The starting design was a 126-residue nanobody (VHH), modelled with all three CDRs against an antibiotic biosynthesis monooxygenase from Tannerellaceae.

Target: MTSCNGNAQPAEQTETKEAPAPKKEKKTIVCRAVVKDGQQAAFTEVAHKLVEATRQEPGNVSYNLYQSPFDSTMFIFYEEYKDEAAFNAHANSEHFKAFSSAIPDMLAEELNIEQF

Starting nanobody: EVQLQASGGGLVQAGGSLRLSCAASGRRFSLFIMAWFRQAPGKEREFVTAINWLTDETSYTDSVKGRFTISRDNAKNTVYLEMNSLKPEDTAVYYCATGHSGNRDDADRESEYNYWGQGTQVTVSS

Here is the predicted structure of the unmutated complex.
Amino acid sequence: MTSCNGNAQPAEQTETKEAPAPKKEKKTIVCRAVVKDGQQAAFTEVAHKLVEATRQEPGNVSYNLYQSPFDSTMFIFYEEYKDEAAFNAHANSEHFKAFSSAIPDMLAEELNIEQF
Amino acid sequence: EVQLQASGGGLVQAGGSLRLSCAASGRRFSLFIMAWFRQAPGKEREFVTAINWLTDETSYTDSVKGRFTISRDNAKNTVYLEMNSLKPEDTAVYYCATGHSGNRDDADRESEYNYWGQGTQVTVSS
Repeated sequence: MTSCNGNAQPAEQTETKEAPAPKKEKKTIVCRAVVKDGQQAAFTEVAHKLVEATRQEPGNVSYNLYQSPFDSTMFIFYEEYKDEAAFNAHANSEHFKAFSSAIPDMLAEELNIEQF
Repeated sequence: EVQLQASGGGLVQAGGSLRLSCAASGRRFSLFIMAWFRQAPGKEREFVTAINWLTDETSYTDSVKGRFTISRDNAKNTVYLEMNSLKPEDTAVYYCATGHSGNRDDADRESEYNYWGQGTQVTVSS
């Protein structure tokens, strides 16, 4: 006995040569920073400017910075964007460039950036 | 301070292929864009291609589109340039460079890159 027929038509994919569009799903970023001891205030000052500017982005859903109550050198950014294109706009922004340029001498280790 | 080591250059006949590598070592804090530039004898250094490893966005100068491909291997802290269908006009010293962030409109500007490798020679004979 043969399997069911009848319906048929899987949507035929037309092959295209265009680059893939960024995803449209909500984008979550967790960025962990460990700063050098004594650099917490300087880091927070620069990070505060980043937080304020990022929250003005049309595609930013939320942007929060937290400091560990048990180790003041440890920080986490919890970030939500409407989609991948919104995150790409953030990553290409002048305020992200300013932040990323200002912090290398404050960091004890490389930023850990996880994208979900 | 980050150090960049470019390698993989050499002599190849027109129509051939090469793969360049740029390995990064040392402190790489907040360096999110990597690029290749090239300088032919008697000419100014020019942009070839760049990649933003946060967004995976790439850009290419027009003369290499469809022939060259930039890619990255995060585990090795290495960026690659696959060069196919090479032409004599591709003969140059190829330099890799890295910077903190990439505004996509400025990726072709040398001022966006804070650290540069020593370069590797590519020679394409006819």

Every structure and binding effect here was computed, and none was measured. Numbering is sequential along each chain, with no antibody scheme applied.

In CDR1, F29 lay along target P104 and the L107 to E110 loop, while F32 met target F96, S100 and I113. In CDR2, L54 also touched target F96, and E57 hydrogen bonded to target N92. CDR3 covered the helical surface from target N92 to P104, with binder E112 forming a salt bridge to target K97. This was the first working design.

## Variant 1: T55I+S101Y

Binder T55 in CDR2 had rested on target N88, and binder S101 in CDR3 on target K97. With T55I+S101Y, affinity was predicted to decrease.

I55 additionally reached target F87 and A91, and Y101 reached target S101, but binder S30 and H100 both lost their packing against target S100. The larger side chains may have gained local contact at the expense of the fit elsewhere.

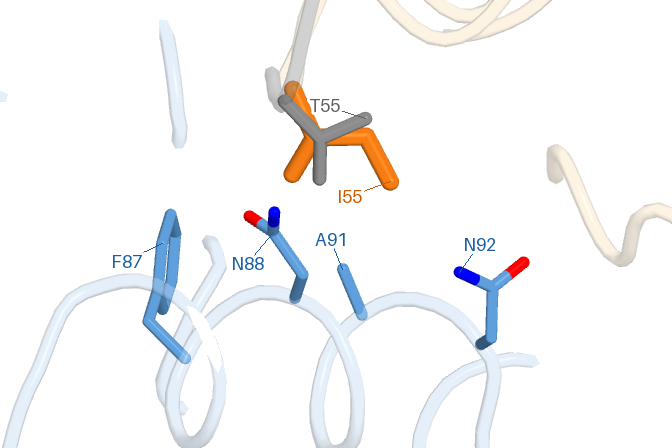
T55I beside target F87, N88, A91 and N92, with the old side chain gray, the new one orange and target residues blue. Here and below, any dashes link polar atoms that lie close in one sampled model; some don't hold up in repeat predictions, and the text doesn't count them.

## Variant 2: S30T+L54P

Binder S30 in CDR1 had touched target S100, while L54 met target F96 and hydrogen bonded through its backbone to target Q115. This variant was predicted to bind far more weakly than the working design.

No reliable pose emerged. Proline lacks an amide hydrogen and restricts the backbone, so it may have disrupted the link to Q115.

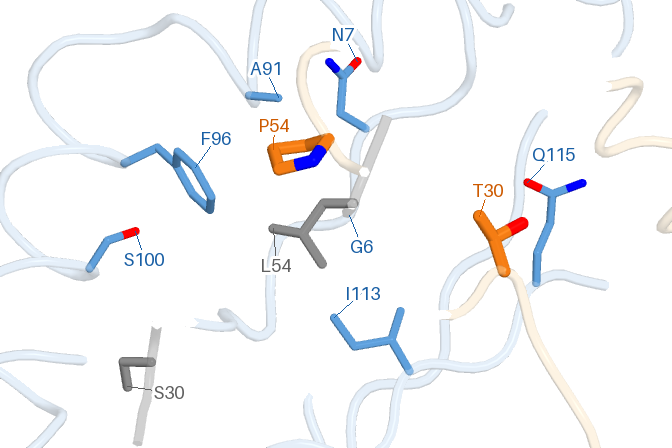
S30T+L54P with target F96, S100, I113 and Q115.

## Variant 3: L54T+E57P+R104I

Binder L54 had contacted target F96 and Q115, E57 target N88 and N92, and R104 in CDR3 target N92. The edits yielded a binder expected to grip far less firmly.

The nanobody could not be placed with confidence. A smaller, more polar residue against F96 and a proline in CDR2 were both plausible causes.

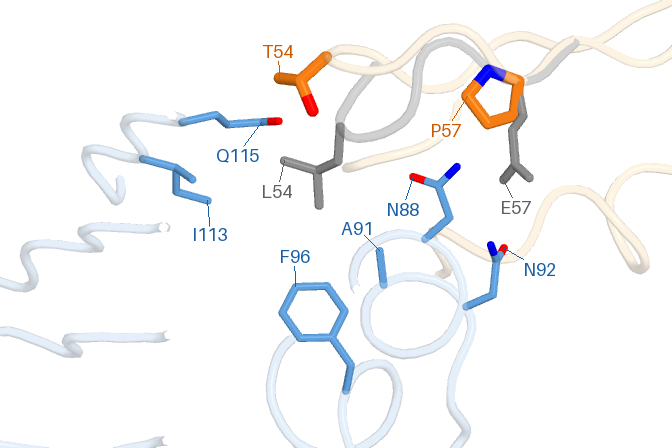
L54T+E57P laid onto the earlier pose, near target N88, N92, F96 and Q115.

## Variant 4: F29Y+G102S

Binder F29 had lain against target P104 and L107 to E110, while G102 in CDR3 only grazed target A91 and N92. With F29Y+G102S, predicted affinity increased, and this became the working design.

Y29 kept the ring's contacts and added a hydrogen bond to the backbone of target A108. S102 made little contact, although neighbouring binder S101 now reached target F96. Tyrosine probably suited a loop offering both a packing surface and free backbone groups, but the edits were not tested separately.

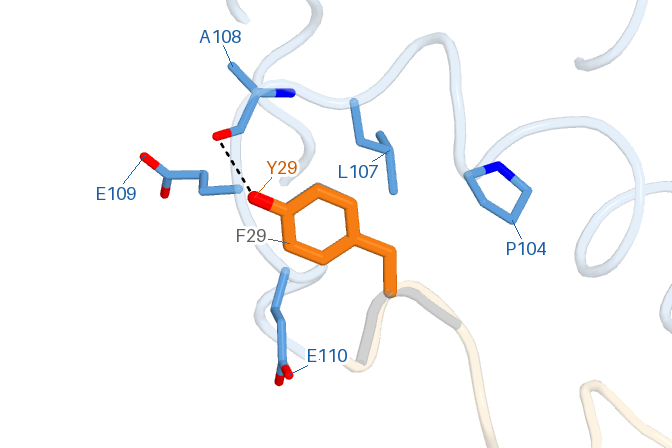
F29Y against target P104 and L107 to E110.

## Variant 5: S30M+F32Y+H100L

Binder S30 and H100 had each hydrogen bonded to the backbone of target S100, and F32 had sat against target F96, S100 and I113. Computed binding was much weaker than for the working design.

There was no dependable pose to inspect. Methionine and leucine could not have made those side-chain hydrogen bonds, and a tyrosine hydroxyl may have been unwelcome in a largely nonpolar patch.

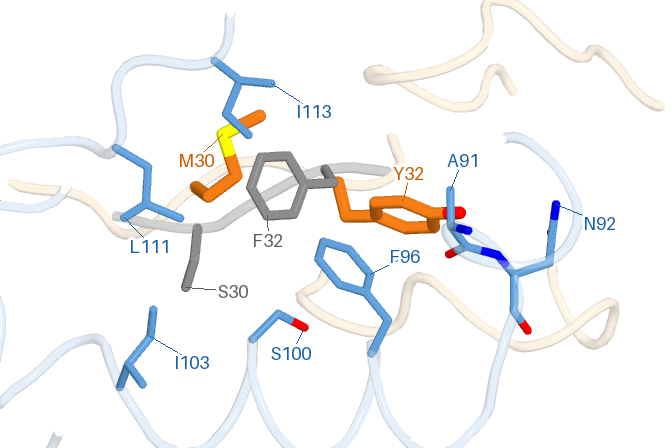
S30M+F32Y laid onto the earlier pose, among target F96, S100, I103, L111 and I113.

## Variant 6: S101I+D106E

Binder S101 had touched target F96 and K97 and hydrogen bonded to the backbone of target A91. Binder D106 had sat near the like-charged target E94. The edits gave a far looser predicted grip.

The pose shifted. E106 formed a salt bridge with target K97, but I101 kept only its K97 contact. Isoleucine may have been too bulky or too nonpolar here, and the new charge pair apparently did not compensate.

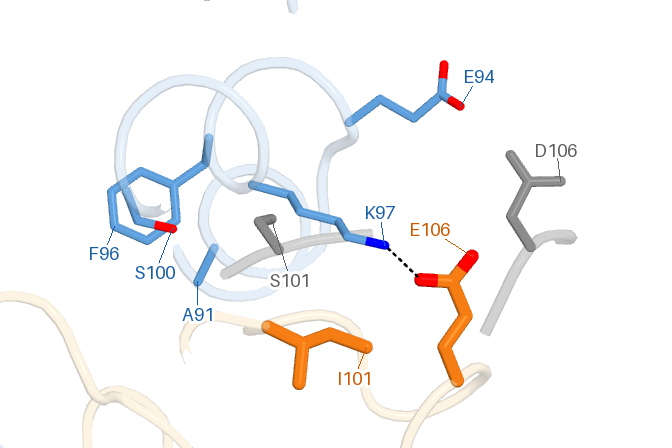
S101I+D106E with target A91, E94, F96 and K97.

## Variant 7: R28Y+Y29K

Binder R28 had formed a salt bridge with target E110, next to Y29 on the target loop. With R28Y+Y29K, affinity was expected to fall.

Y28 scarcely reached E110. K29 stayed on the loop but lost target P104, E110 and the hydrogen bond to A108. Moving the positive charge along by one residue seemingly replaced neither the salt bridge nor the ring's broad contact.

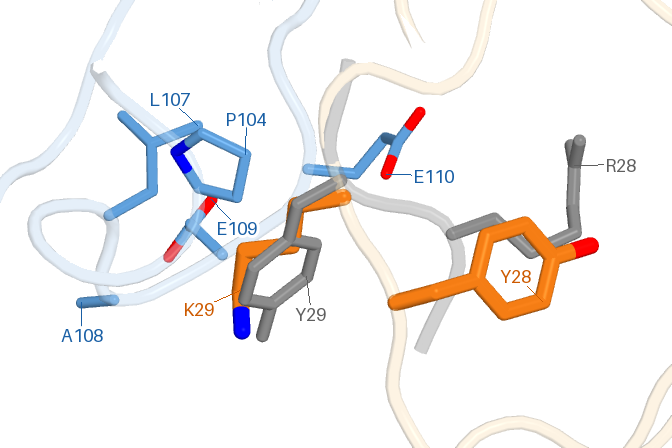
R28Y+Y29K beside target P104 and L107 to E110.

## Variant 8: F32Y+L54P

Binder F32 and L54 had shared target F96 and I113, with L54 also contacting target F87 and Q115. This variant was modelled as binding far more weakly.

No trustworthy pose was found. Each edit had already appeared in a variant with the same result, suggesting that this hydrophobic patch was sensitive, though neither was tried alone.

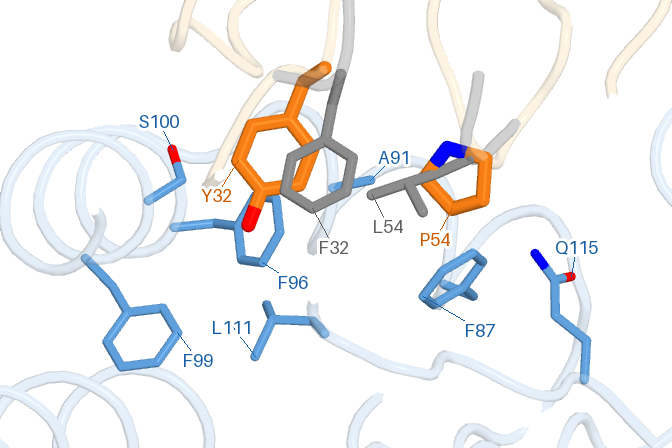
F32Y+L54P laid onto the earlier pose, near target F87, F96, S100 and Q115.

## Variant 9: E57Q+S101Y

Binder E57 had contacted target N88 and N92, and binder S101 target A91, F96 and K97. The pair yielded a binder predicted to hold much less firmly.

Q57 preserved the glutamate's contacts. Y101 hydrogen bonded to the backbone of target N92 instead of A91, while binder H100 and R104 lost their hydrogen bonds to target S100 and N92, respectively. The large ring probably displaced its CDR3 neighbours, although losing the charge at 57 could also have mattered.

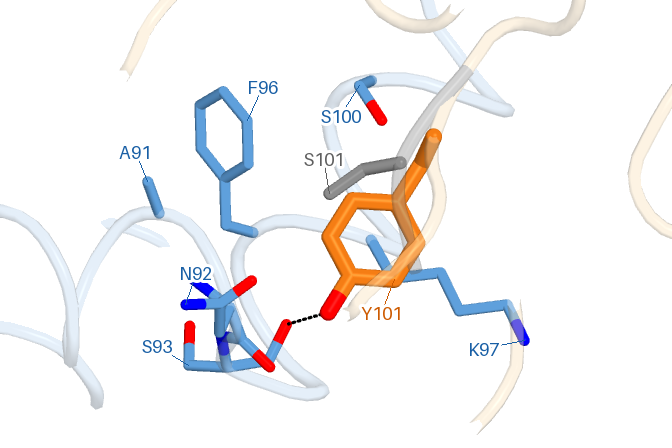
S101Y among target A91, N92, F96, K97 and S100.

## Variant 10: H100S+S101Y+E112W

Binder H100 had covered target S100, S101 and P104. Binder S101 had touched target K97, the salt-bridge partner of E112. With these edits, predicted affinity dropped sharply.

The pose was too uncertain to read. Shrinking one side chain, enlarging its neighbour and removing a charge may together have undone the fit of CDR3.

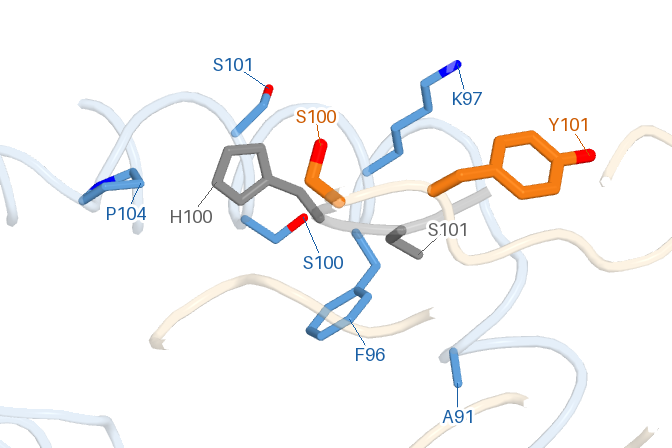
H100S+S101Y laid onto the earlier pose, with target F96, K97, S100, S101 and P104.

## Variant 11: Y29F+R104L

Binder Y29 had hydrogen bonded to target A108, and the backbone of R104 to target N92. This binder was computed to bind far more weakly than the working design.

F29 kept the packing without the hydrogen bond, and L104 kept its backbone bond. The pose moved, however, and binder S101 lost target A91 and F96. Both the missing hydroxyl and a rearranged CDR3 may have contributed.

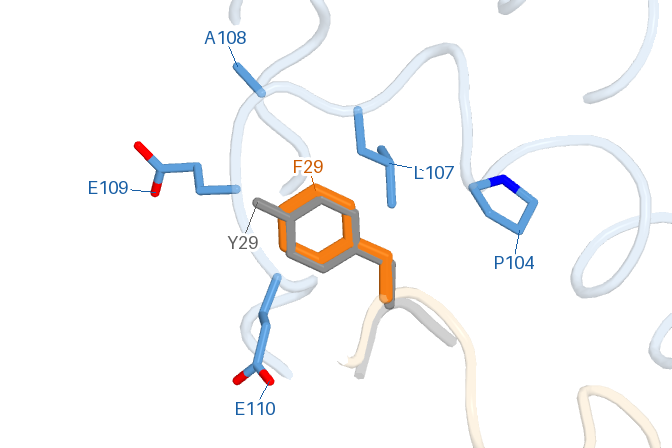
Y29F against target P104 and L107 to E110.

## Variant 12: N52S+W53L+S101T

Binder N52 and W53 in CDR2 had made no consistent target contact, while binder S101 had met target A91, F96 and K97. The edits yielded a firmer predicted grip and joined F29Y+G102S in the working design.

S52 and L53 likewise made no lasting contact, and T101 touched only target K97. Binder T55 gained target F87, and target P104 now met binder S30 instead of Y29. These contacts did not clearly explain the gain, which may have come from subtly reshaped loops.

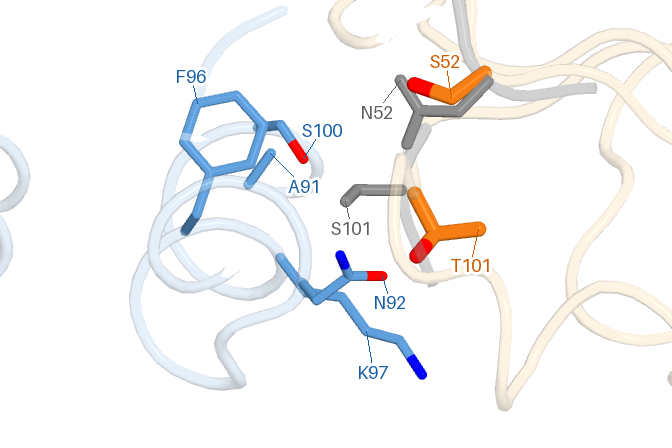
N52S+S101T with target A91, N92, F96, K97 and S100.

## Variant 13: Y29F+S30L

Binder Y29 had hydrogen bonded to target A108. S30 had bonded to the backbone of target S100 and touched target I103 and P104. With Y29F+S30L, affinity was predicted to fall steeply.

L30 additionally reached target L107 and L111, but both edited positions lost their hydrogen bonds. Extra nonpolar contact was apparently a poor trade for them.

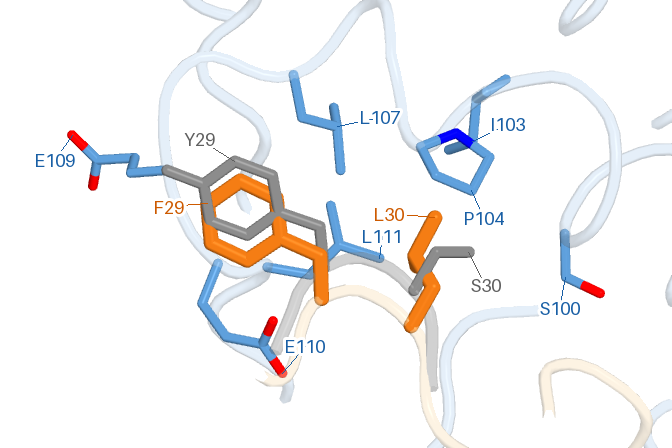
Y29F+S30L beside target S100, I103, P104, L107 and L111.

## Variant 14: R28N+Y29F

Binder R28 had paired with target E110, and Y29 with the backbone of target A108. This variant was predicted to bind more weakly than the working design.

N28 hardly touched E110, and F29 retained only its packing. The lost polar links were the likely cause. Since variant 13 shared Y29F and fell further, S30L seemed more costly than R28N.

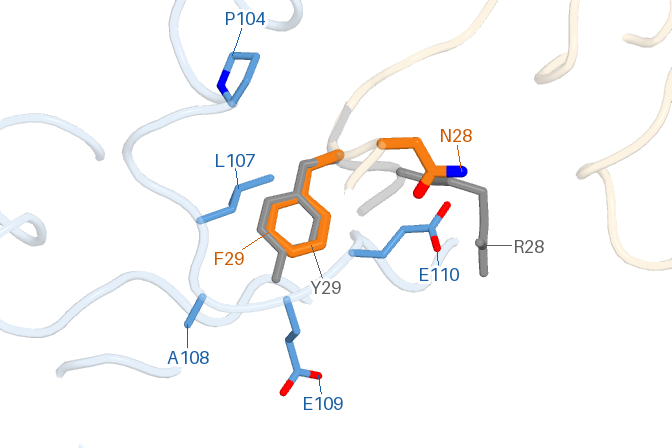
R28N+Y29F near target P104 and L107 to E110.

## Variant 15: S30T+T55A

Binder S30 had contacted target S100, I103 and P104, and T55 had leaned on target F87 and N88. The edits left a much weaker modelled grip.

T30 kept the hydrogen bond to S100 and reached target E110 and L111. However, A55 lost target F87, binder L54 lost target I113, and binder R28 lost its salt bridge. Even an added methyl may have repositioned CDR1, while alanine probably weakened the CDR2 packing.

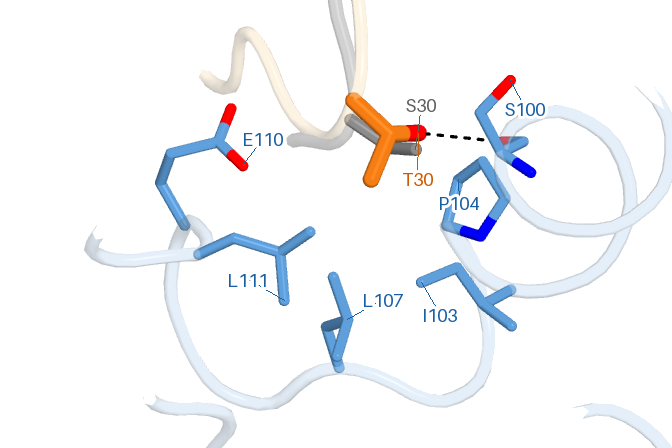
S30T among target S100, I103, P104, E110 and L111.

## Variant 16: S30G+S102G

Binder S30 and S102 had hydrogen bonded to the backbones of target S100 and A91, respectively. With both changed to glycine, expected affinity decreased greatly.

The glycines only brushed the target, the pose shifted, and binder D106 lost its salt bridge to target K97. The serines had probably helped position their loops, which glycine would also have made more flexible.

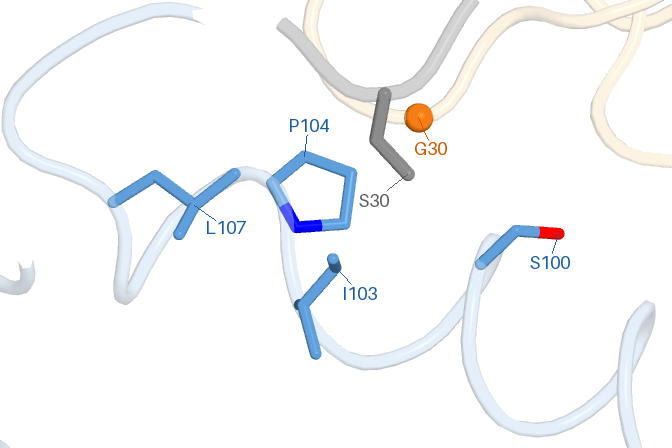
S30G with target S100, I103, P104 and L107.

## Variant 17: R28T+Y29L+S102G

Binder R28, Y29 and S102 had made polar links to target E110, A108 and A91, respectively. Predicted binding was far weaker than for the working design.

Those links all disappeared, although L29 still lay against target L107, E109 and E110. A new hydrogen bond from binder R27 to the backbone of target L107 apparently could not make up the difference.

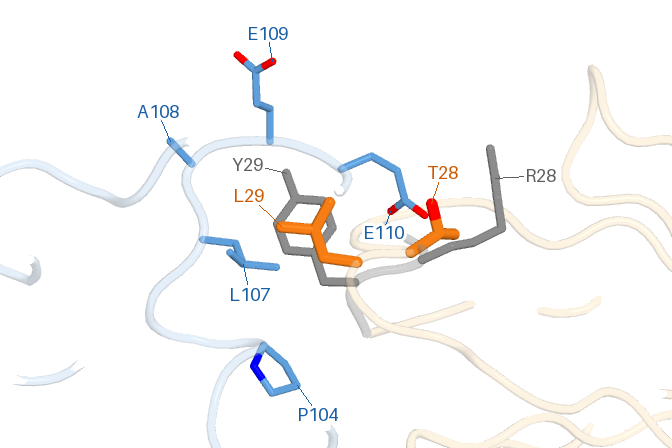
R28T+Y29L beside target P104 and L107 to E110.

## The resulting design

The best design overall was variant 12, carrying F29Y+N52S+W53L+S101T+G102S. It had a confidently modelled interface and was predicted to bind far better than the start.

Final nanobody: EVQLQASGGGLVQAGGSLRLSCAASGRRYSLFIMAWFRQAPGKEREFVTAISLLTDETSYTDSVKGRFTISRDNAKNTVYLEMNSLKPEDTAVYYCATGHTSNRDDADRESEYNYWGQGTQVTVSS

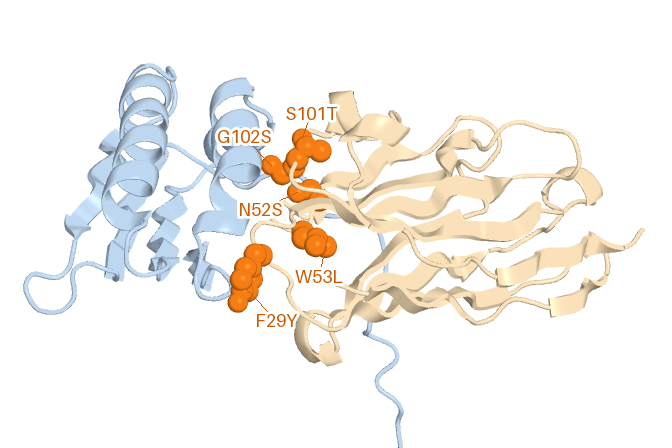
The whole final complex, with the target pale blue, the binder pale orange and side chains that differ from the start as orange spheres.

Because every variant combined edits, the preferences at individual positions remained inferences. In CDR1, the predictions favored arginine at 28 for target E110, tyrosine at 29 to cover the target loop and bond to A108, and serine at 30 for the backbone of target S100. They favored nonpolar F32 and L54 over target F96 and I113, with T55 against target F87 and N88, and E57 bonding to target N92.

In CDR3, they favored histidine at 100 against the target helix, small hydroxyl-bearing residues at 101 and 102, and acidic D106 and E112 around target K97.

The changes they argued against were proline in CDR2, bulk at binder 101, any tested replacement of binder S30 or R104, and loss of the R28 charge or Y29 hydroxyl. Larger side chains often touched more of this target, but predicted binding fell when the surrounding contacts gave way.